# Reading a nanobody interface with a YbjN domain

The target is a bacterial YbjN domain-containing protein: MVTREDIQSFIDRLDGMVQEVEEVQPGLWLIQTSESAEVVVHFNPSVVVLRVRVMEPPADESRRRELYRELLELNASDLVHGSYGLEGDHVVLTDALELESLDFSEFQASFDSILLALASHMGALAPYRER

The starting binder is a nanobody: QVQLQESGGGLEQPGGSLRLSCATSGVTLSDLIIGWYRQAPGKQRELVATFRSRIFIYYADFVEGRFTISRDNAKNTVYLQMNGLRPEDTAVYYCHALKWLDGSTRLEQYWGQGTQVTVSS

The predicted pose of the binder on its target:
Amino acid sequence: MVTREDIQSFIDRLDGMVQEVEEVQPGLWLIQTSESAEVVVHFNPSVVVLRVRVMEPPADESRRRELYRELLELNASDLVHGSYGLEGDHVVLTDALELESLDFSEFQASFDSILLALASHMGALAPYRER
Amino acid sequence: QVQLQESGGGLEQPGGSLRLSCATSGVTLSDLIIGWYRQAPGKQRELVATFRSRIFIYYADFVEGRFTISRDNAKNTVYLQMNGLRPEDTAVYYCHALKWLDGSTRLEQYWGQGTQVTVSS
Repeated sequence: MVTREDIQSFIDRLDGMVQEVEEVQPGLWLIQTSESAEVVVHFNPSVVVLRVRVMEPPADESRRRELYRELLELNASDLVHGSYGLEGDHVVLTDALELESLDFSEFQASFDSILLALASHMGALAPYRER
Repeated sequence: QVQLQESGGGLEQPGGSLRLSCATSGVTLSDLIIGWYRQAPGKQRELVATFRSRIFIYYADFVEGRFTISRDNAKNTVYLQMNGLRPEDTAVYYCHALKWLDGSTRLEQYWGQGTQVTVSS
């Protein structure tokens, strides 16, 4: 069974885009990336979750509906790992990994996939970042 | 302004029960990573239980199934039901929250003032 210490080791082995790492409570890490996104990693019974805040939805209801449709379409056709969702009034991208048999390559694939999605979807989501 | 106020502490006998409450204001409860820490005299603060998200809950190993964290979003309140109390559970219990700053990708920490739990032999 992968432990909290194993996840710490996986985070330590990440390279490239990682600028800072802080464990703000046992089993919860904040990872600052060079693309100004903060990836939150939290260790739980049976799963580790990677999560990033993507954007606030626009205030206009019609534009919010268009955004949510776009996010659902991206979930269905374009994401290799994880999914877009809402947490409170914010769009997040989240991936949950089962701890049983999790290894570094799977953890790294999830982390890299999240960052790639943020970069790749920047254009598609840009119209909705303007109020 | 996020504010956290604990209540429900007190004196109990071993094997007894207490229910702690953390009333929150200035924030929507579902926007928080929120839970409980404790600090016994001469020891460091330690995590007891926390909501990592709406559905993920973490319990420290020493809880051993005796405590249950829960919340009531309509009342903006988080609870810690403490059963099977032991003398080593004696500590000040703190409500603790992490919240995303508006317009930011960084989390900020908030602490309550604490409530005393004493379990006498």

The site consists mostly of target strands and their adjoining loops. The binder's CDR2 loop meets target P26 and G27 and the stretch from H42 to V49, while CDR3 covers target L30, V40 and R53. Numbering runs sequentially along each chain, without an antibody scheme.

Every structure and binding outcome here is computed, not measured. Each round mutates the incumbent, the best design so far.

## The CDR2 and CDR3 contacts

Round 1 combines R52F, H96T and L101Q. Binder R52 hydrogen-bonds to the backbone of target P26 and F43, H96 grazes target Q25, and the L101 backbone bonds to target R53. Per the model, the trio probably lowers affinity sharply, and it is dropped. No reliable pose emerges, and the blame cannot be assigned to one mutation.

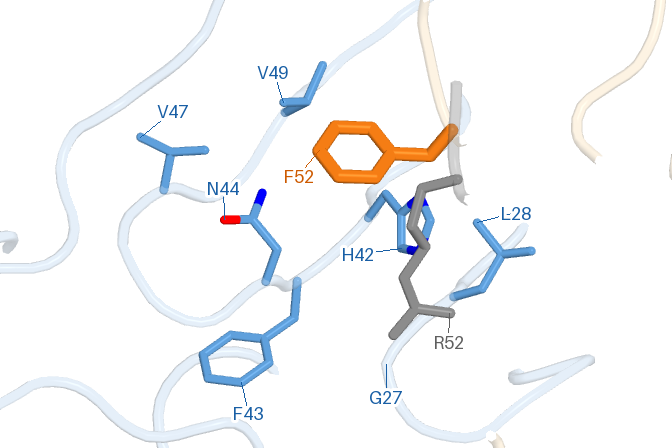
R52F, with the old side chain gray, the new one orange, and target residues including G27, H42 and F43 blue. In every panel, a dashed line is a polar contact in that particular model; the discussion ignores those that don't recur across predictions.

Round 2 tries L101R alone, at the position whose backbone bonds to target R53. All told, the variant is predicted to bind about as well, so the incumbent stays. R101 finds no lasting partner, and binder T105 loses its bond to the target S36 backbone, suggesting that neither bond is essential.

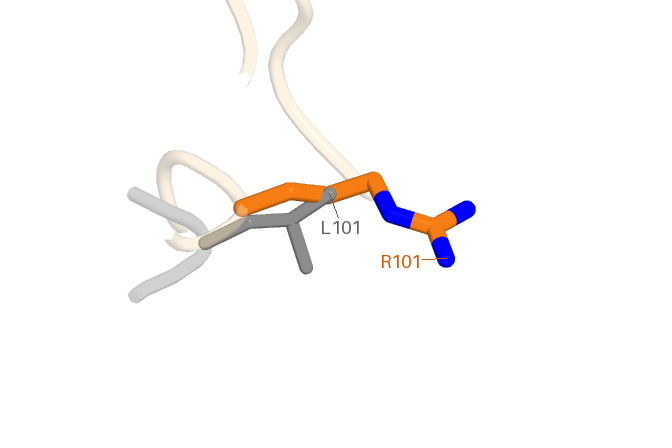
L101R, with no target residue near enough to draw.

Round 3 makes R106H, where arginine only brushes target Q32 and E38. With this mutation, the complex is expected to form about as readily, and the incumbent stands. Histidine brushes the same pair, so the position seems peripheral.

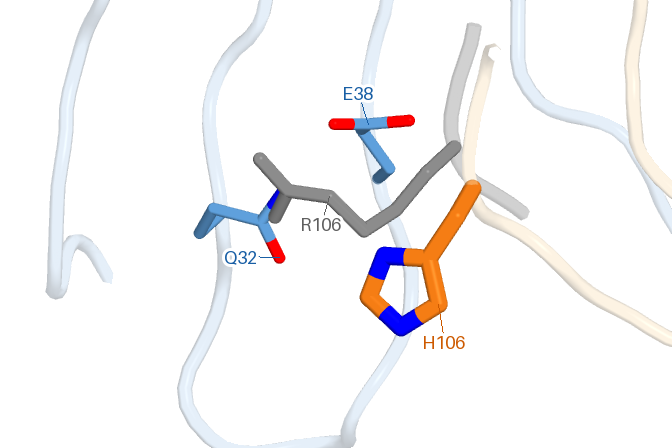
R106H beside target Q32 and E38.

In round 4, consider R52S, which replaces an arginine that bonds to the target backbone and rests against target G27 and H42. It tends to worsen predicted binding greatly and is discarded. The binder has no dependable placement, plausibly because serine is too short to reach those backbone groups.

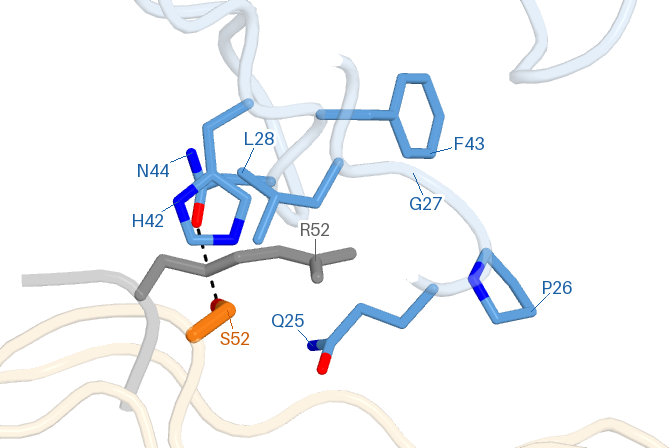
R52S near target P26, G27, H42 and F43.

Round 5 joins R52W, F56L and W100F. Besides the R52 contacts, this involves binder F56, lying against target H42, N44, V47 and V49, and binder W100, against target V40 and R53. Carrying all three, the binder is severely impaired in modelled binding, and the incumbent holds. No trustworthy pose is available to separate their effects.

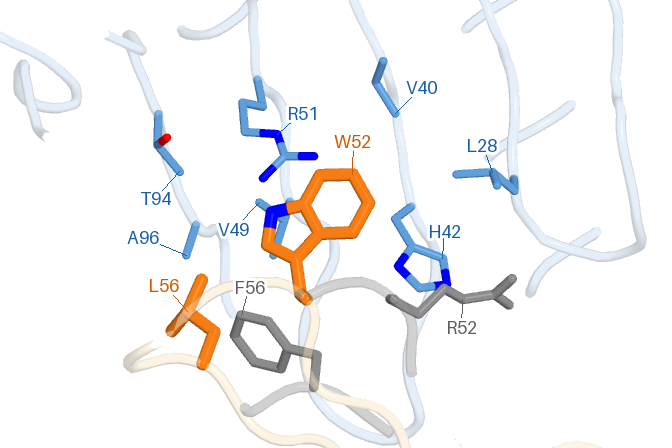
R52W and F56L, with target L28, V40, H42 and V49.

Round 6 introduces L101P, again at the backbone contact with target R53. Per the model, it probably boosts affinity, and it enters the incumbent. P101 only skims target R53, and binder T105 loses its bond to target S36, so the contacts do not explain the gain. Proline restricts backbone rotation and may hold CDR3 in a useful shape, as leucine and arginine would not.

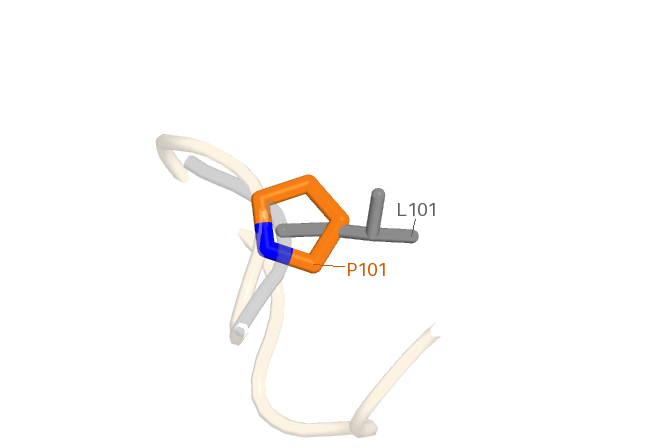
L101P, with no target residue within drawing range.

Round 7 combines R52A, I57T and L107K. Binder R52 now bonds to the backbone of target P26, G27 and F43, I57 grazes target P45, and L107 leans on target L30. All told, the variant is predicted to bind far more weakly and is set aside. Its pose is uncertain. Losing arginine could suffice, given R52S, but the other mutations may contribute.

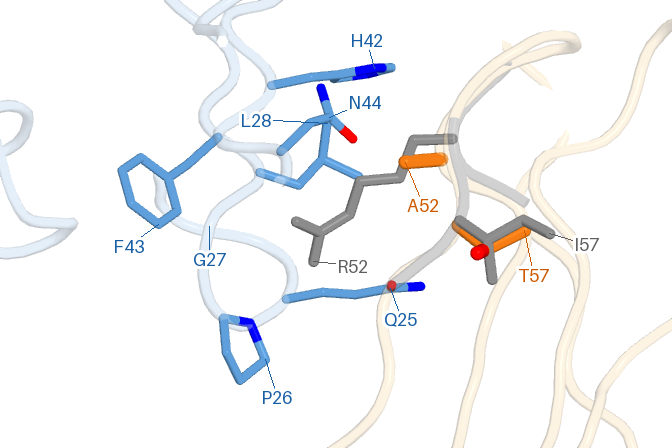
R52A and I57T, with target P26, G27, H42 and F43.

## CDR2 and the strands around target H42

Round 8 makes F56Y, on the ring that covers target H42, N44, V47 and V49. If the binder takes this mutation, the modelled complex forms about as readily, so F56 stays. Tyrosine covers the same residues, and its hydroxyl apparently adds little.

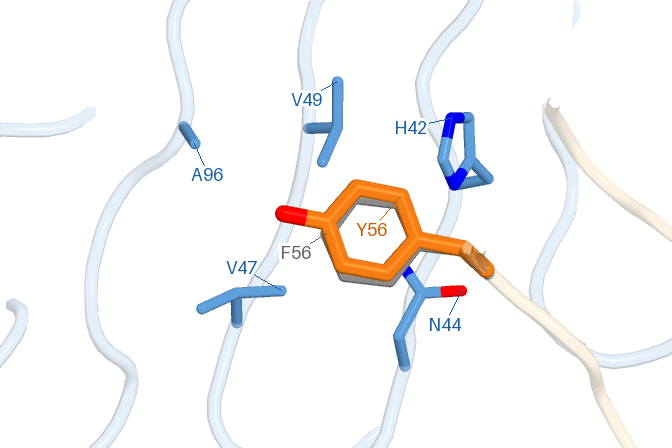
F56Y against target H42, N44, V47 and V49.

For round 9, consider S53L, at a binder serine with no persistent target contact. It tends to improve predicted binding and is carried forward alongside P101. L53 settles against target H42 and R51, and an unfavorable approach between binder D31 and target D89 disappears. Leucine probably suits this spot because a histidine ring and an arginine's methylene chain both offer surface for nonpolar packing.

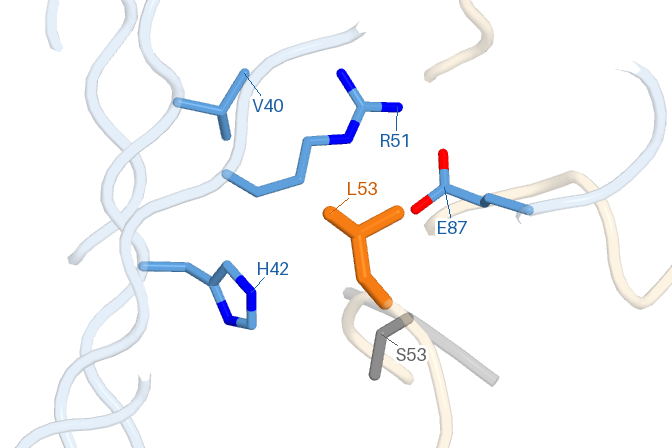
S53L among target V40, H42, R51 and E87.

Round 10 tests I55R, at another binder position without a stable partner. Carrying it, the binder is impaired in predicted binding, and I55 is retained. R55 finds no partner either. Binder R54 gains contact with target V49 while F56 loses it, and R52 loses its bond to the target F43 backbone. A residue can apparently matter by positioning its neighbors.

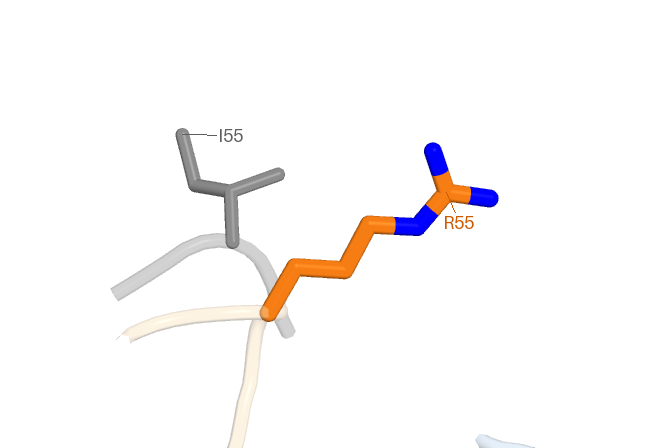
I55R, with no target residue close enough to show.

Round 11 isolates F56L, replacing the ring over target H42, N44, V47 and V49. Per the model, this probably lowers affinity, and it is not kept. Leucine makes only glancing contact with that patch, while binder W100 loses its contact with target V40 and a hydrogen bond to target E38. Since tyrosine is tolerated, a broad aromatic face seems to be what counts.

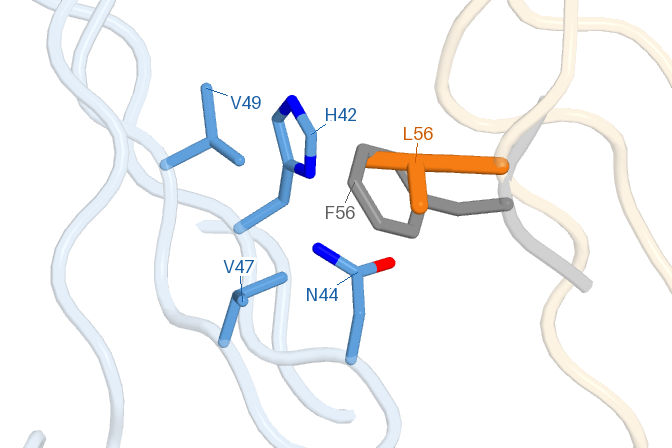
F56L beside target H42, N44, V47 and V49.

## CDR3 and its CDR2 neighbors

Round 12 combines L53G, P101R and T105N. Binder L53 rests on target H42 and R51, while P101 and T105 lightly touch target R53 and E38, respectively. All told, the variant is computed to bind more weakly, leaving the incumbent in place. N105 bonds to target R53 and the S36 backbone and contacts target A37, but G53 merely grazes target R51, and R101 has no regular partner. The new bonds may fail to repay the lost packing and loop rigidity.

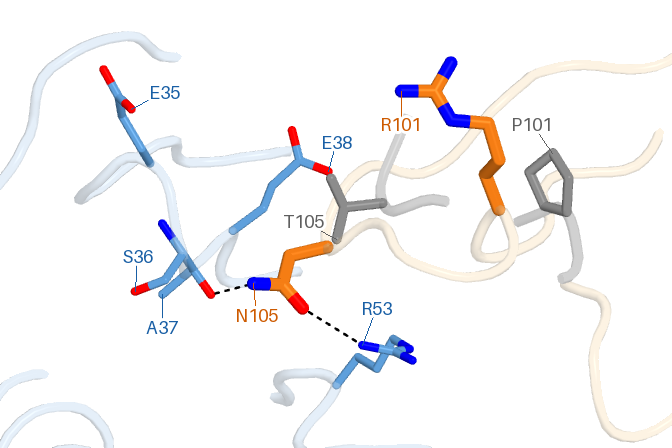
T105N and P101R, with target S36, A37, E38 and R53.

Round 13 makes W100Y. The tryptophan hydrogen-bonds to target E38 and lies against target V40 and R53. With this mutation, the complex is expected to form less readily, so W100 remains. Tyrosine keeps the E38 bond and R53 contact but packs against E38 instead of V40, and binder L107 loses target V24. The larger indole probably spans the polar and hydrophobic parts of this patch better.

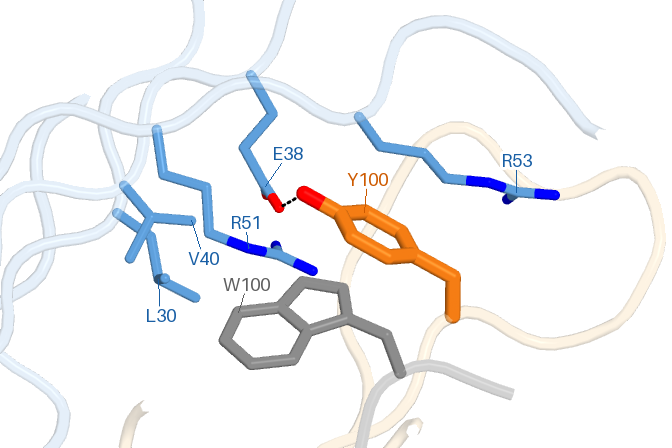
W100Y among target L30, E38, V40 and R53.

In round 14, consider F56Y, T105N and Q109K together. Binder F56 covers the target H42 patch, T105 skims target E38, and Q109 has no consistent contact. The combination tends to improve predicted binding and becomes the incumbent. Y56 keeps the ring's contacts, N105 brushes target S36 and E38, and K109 forms a salt bridge with target E22 while lying against target V24. Lysine's charged tip and nonpolar stem make it a plausible source of the gain, especially as F56Y was neutral earlier, but no variant isolates it.

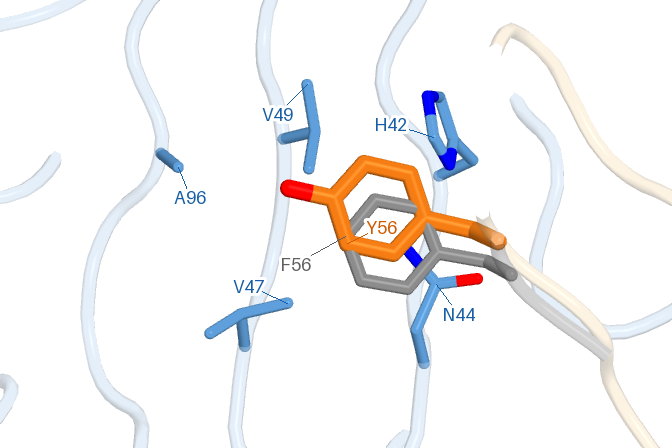
F56Y with target H42, N44, V47, V49 and A96.

Round 15 tries D102H, where the binder's aspartate sits near the similarly charged target E56. Carrying it, the binder is essentially unchanged in predicted binding, and D102 stays. H102 hydrogen-bonds to target E56, and binder T50 gains a bond to target Q25. The contacts look better, so they do not explain the flat result; competition from water may limit their value.

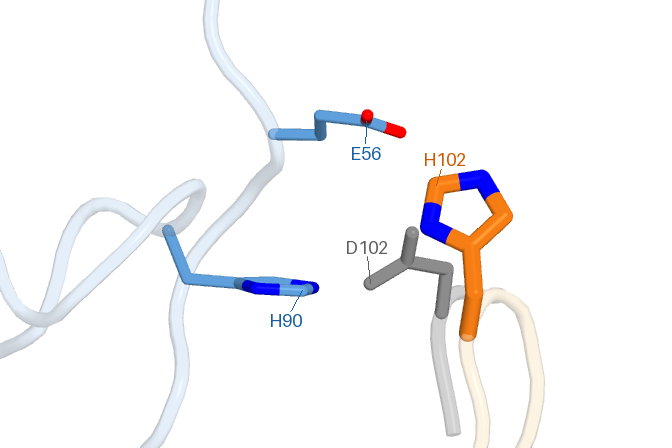
D102H near target E56 and H90.

Round 16 makes R52Y. The arginine now bonds to target Q25 and the backbone of target P26, G27 and F43. Per the model, the mutation probably lowers affinity greatly, and it is rejected. Tyrosine lies against target Q25, L28 and H42 but keeps only the P26 bond, and binder T50, Y58 and W100 also lose packing. A hydroxyl presumably cannot replace a guanidinium group, which can donate to several carbonyls at once.

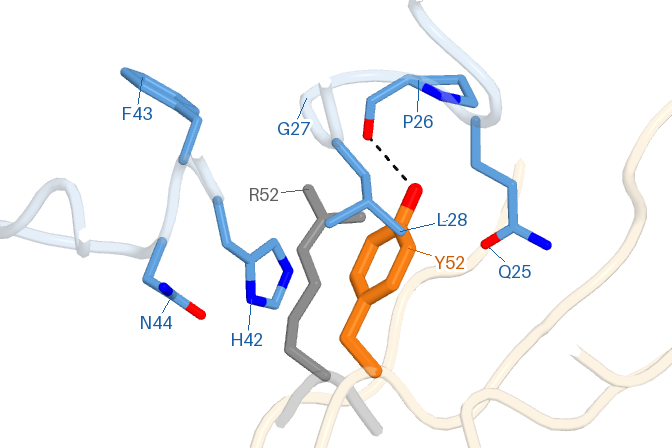
R52Y with target Q25, P26, G27, H42 and F43.

## The whole interface

The best design carries S53L, F56Y, L101P, T105N and Q109K. It is predicted to bind far better than the start, with a confidently modelled interface.

Its sequence is: QVQLQESGGGLEQPGGSLRLSCATSGVTLSDLIIGWYRQAPGKQRELVATFRLRIYIYYADFVEGRFTISRDNAKNTVYLQMNGLRPEDTAVYYCHALKWPDGSNRLEKYWGQGTQVTVSS

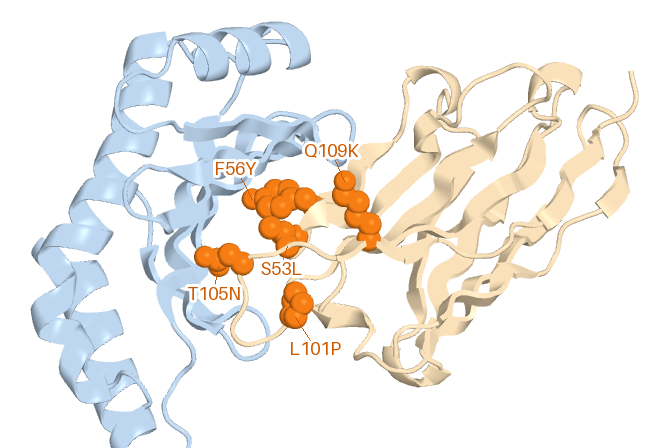
The final complex, with the target pale blue, the binder pale orange, and side chains that differ from the start as orange spheres.

Above all, the predictions favor arginine at binder position 52, donating hydrogen bonds to the backbone of target P26, G27 and F43. Every variant that replaces it, alone or in combination, fares far worse. They also favor tryptophan at 100 across target E38, V40 and R53, phenylalanine or tyrosine at 56 over the target H42 patch, and leucine at 53 against target H42 and R51.

Around this core, the predictions favor proline at binder 101, perhaps for loop shape, and less certainly lysine at 109 opposite target E22. N105 has no demonstrated benefit of its own. They argue against shrinking the aromatics at binder 56 and 100 or putting arginine at 55, and they show no clear reward for histidine at 102 or 106.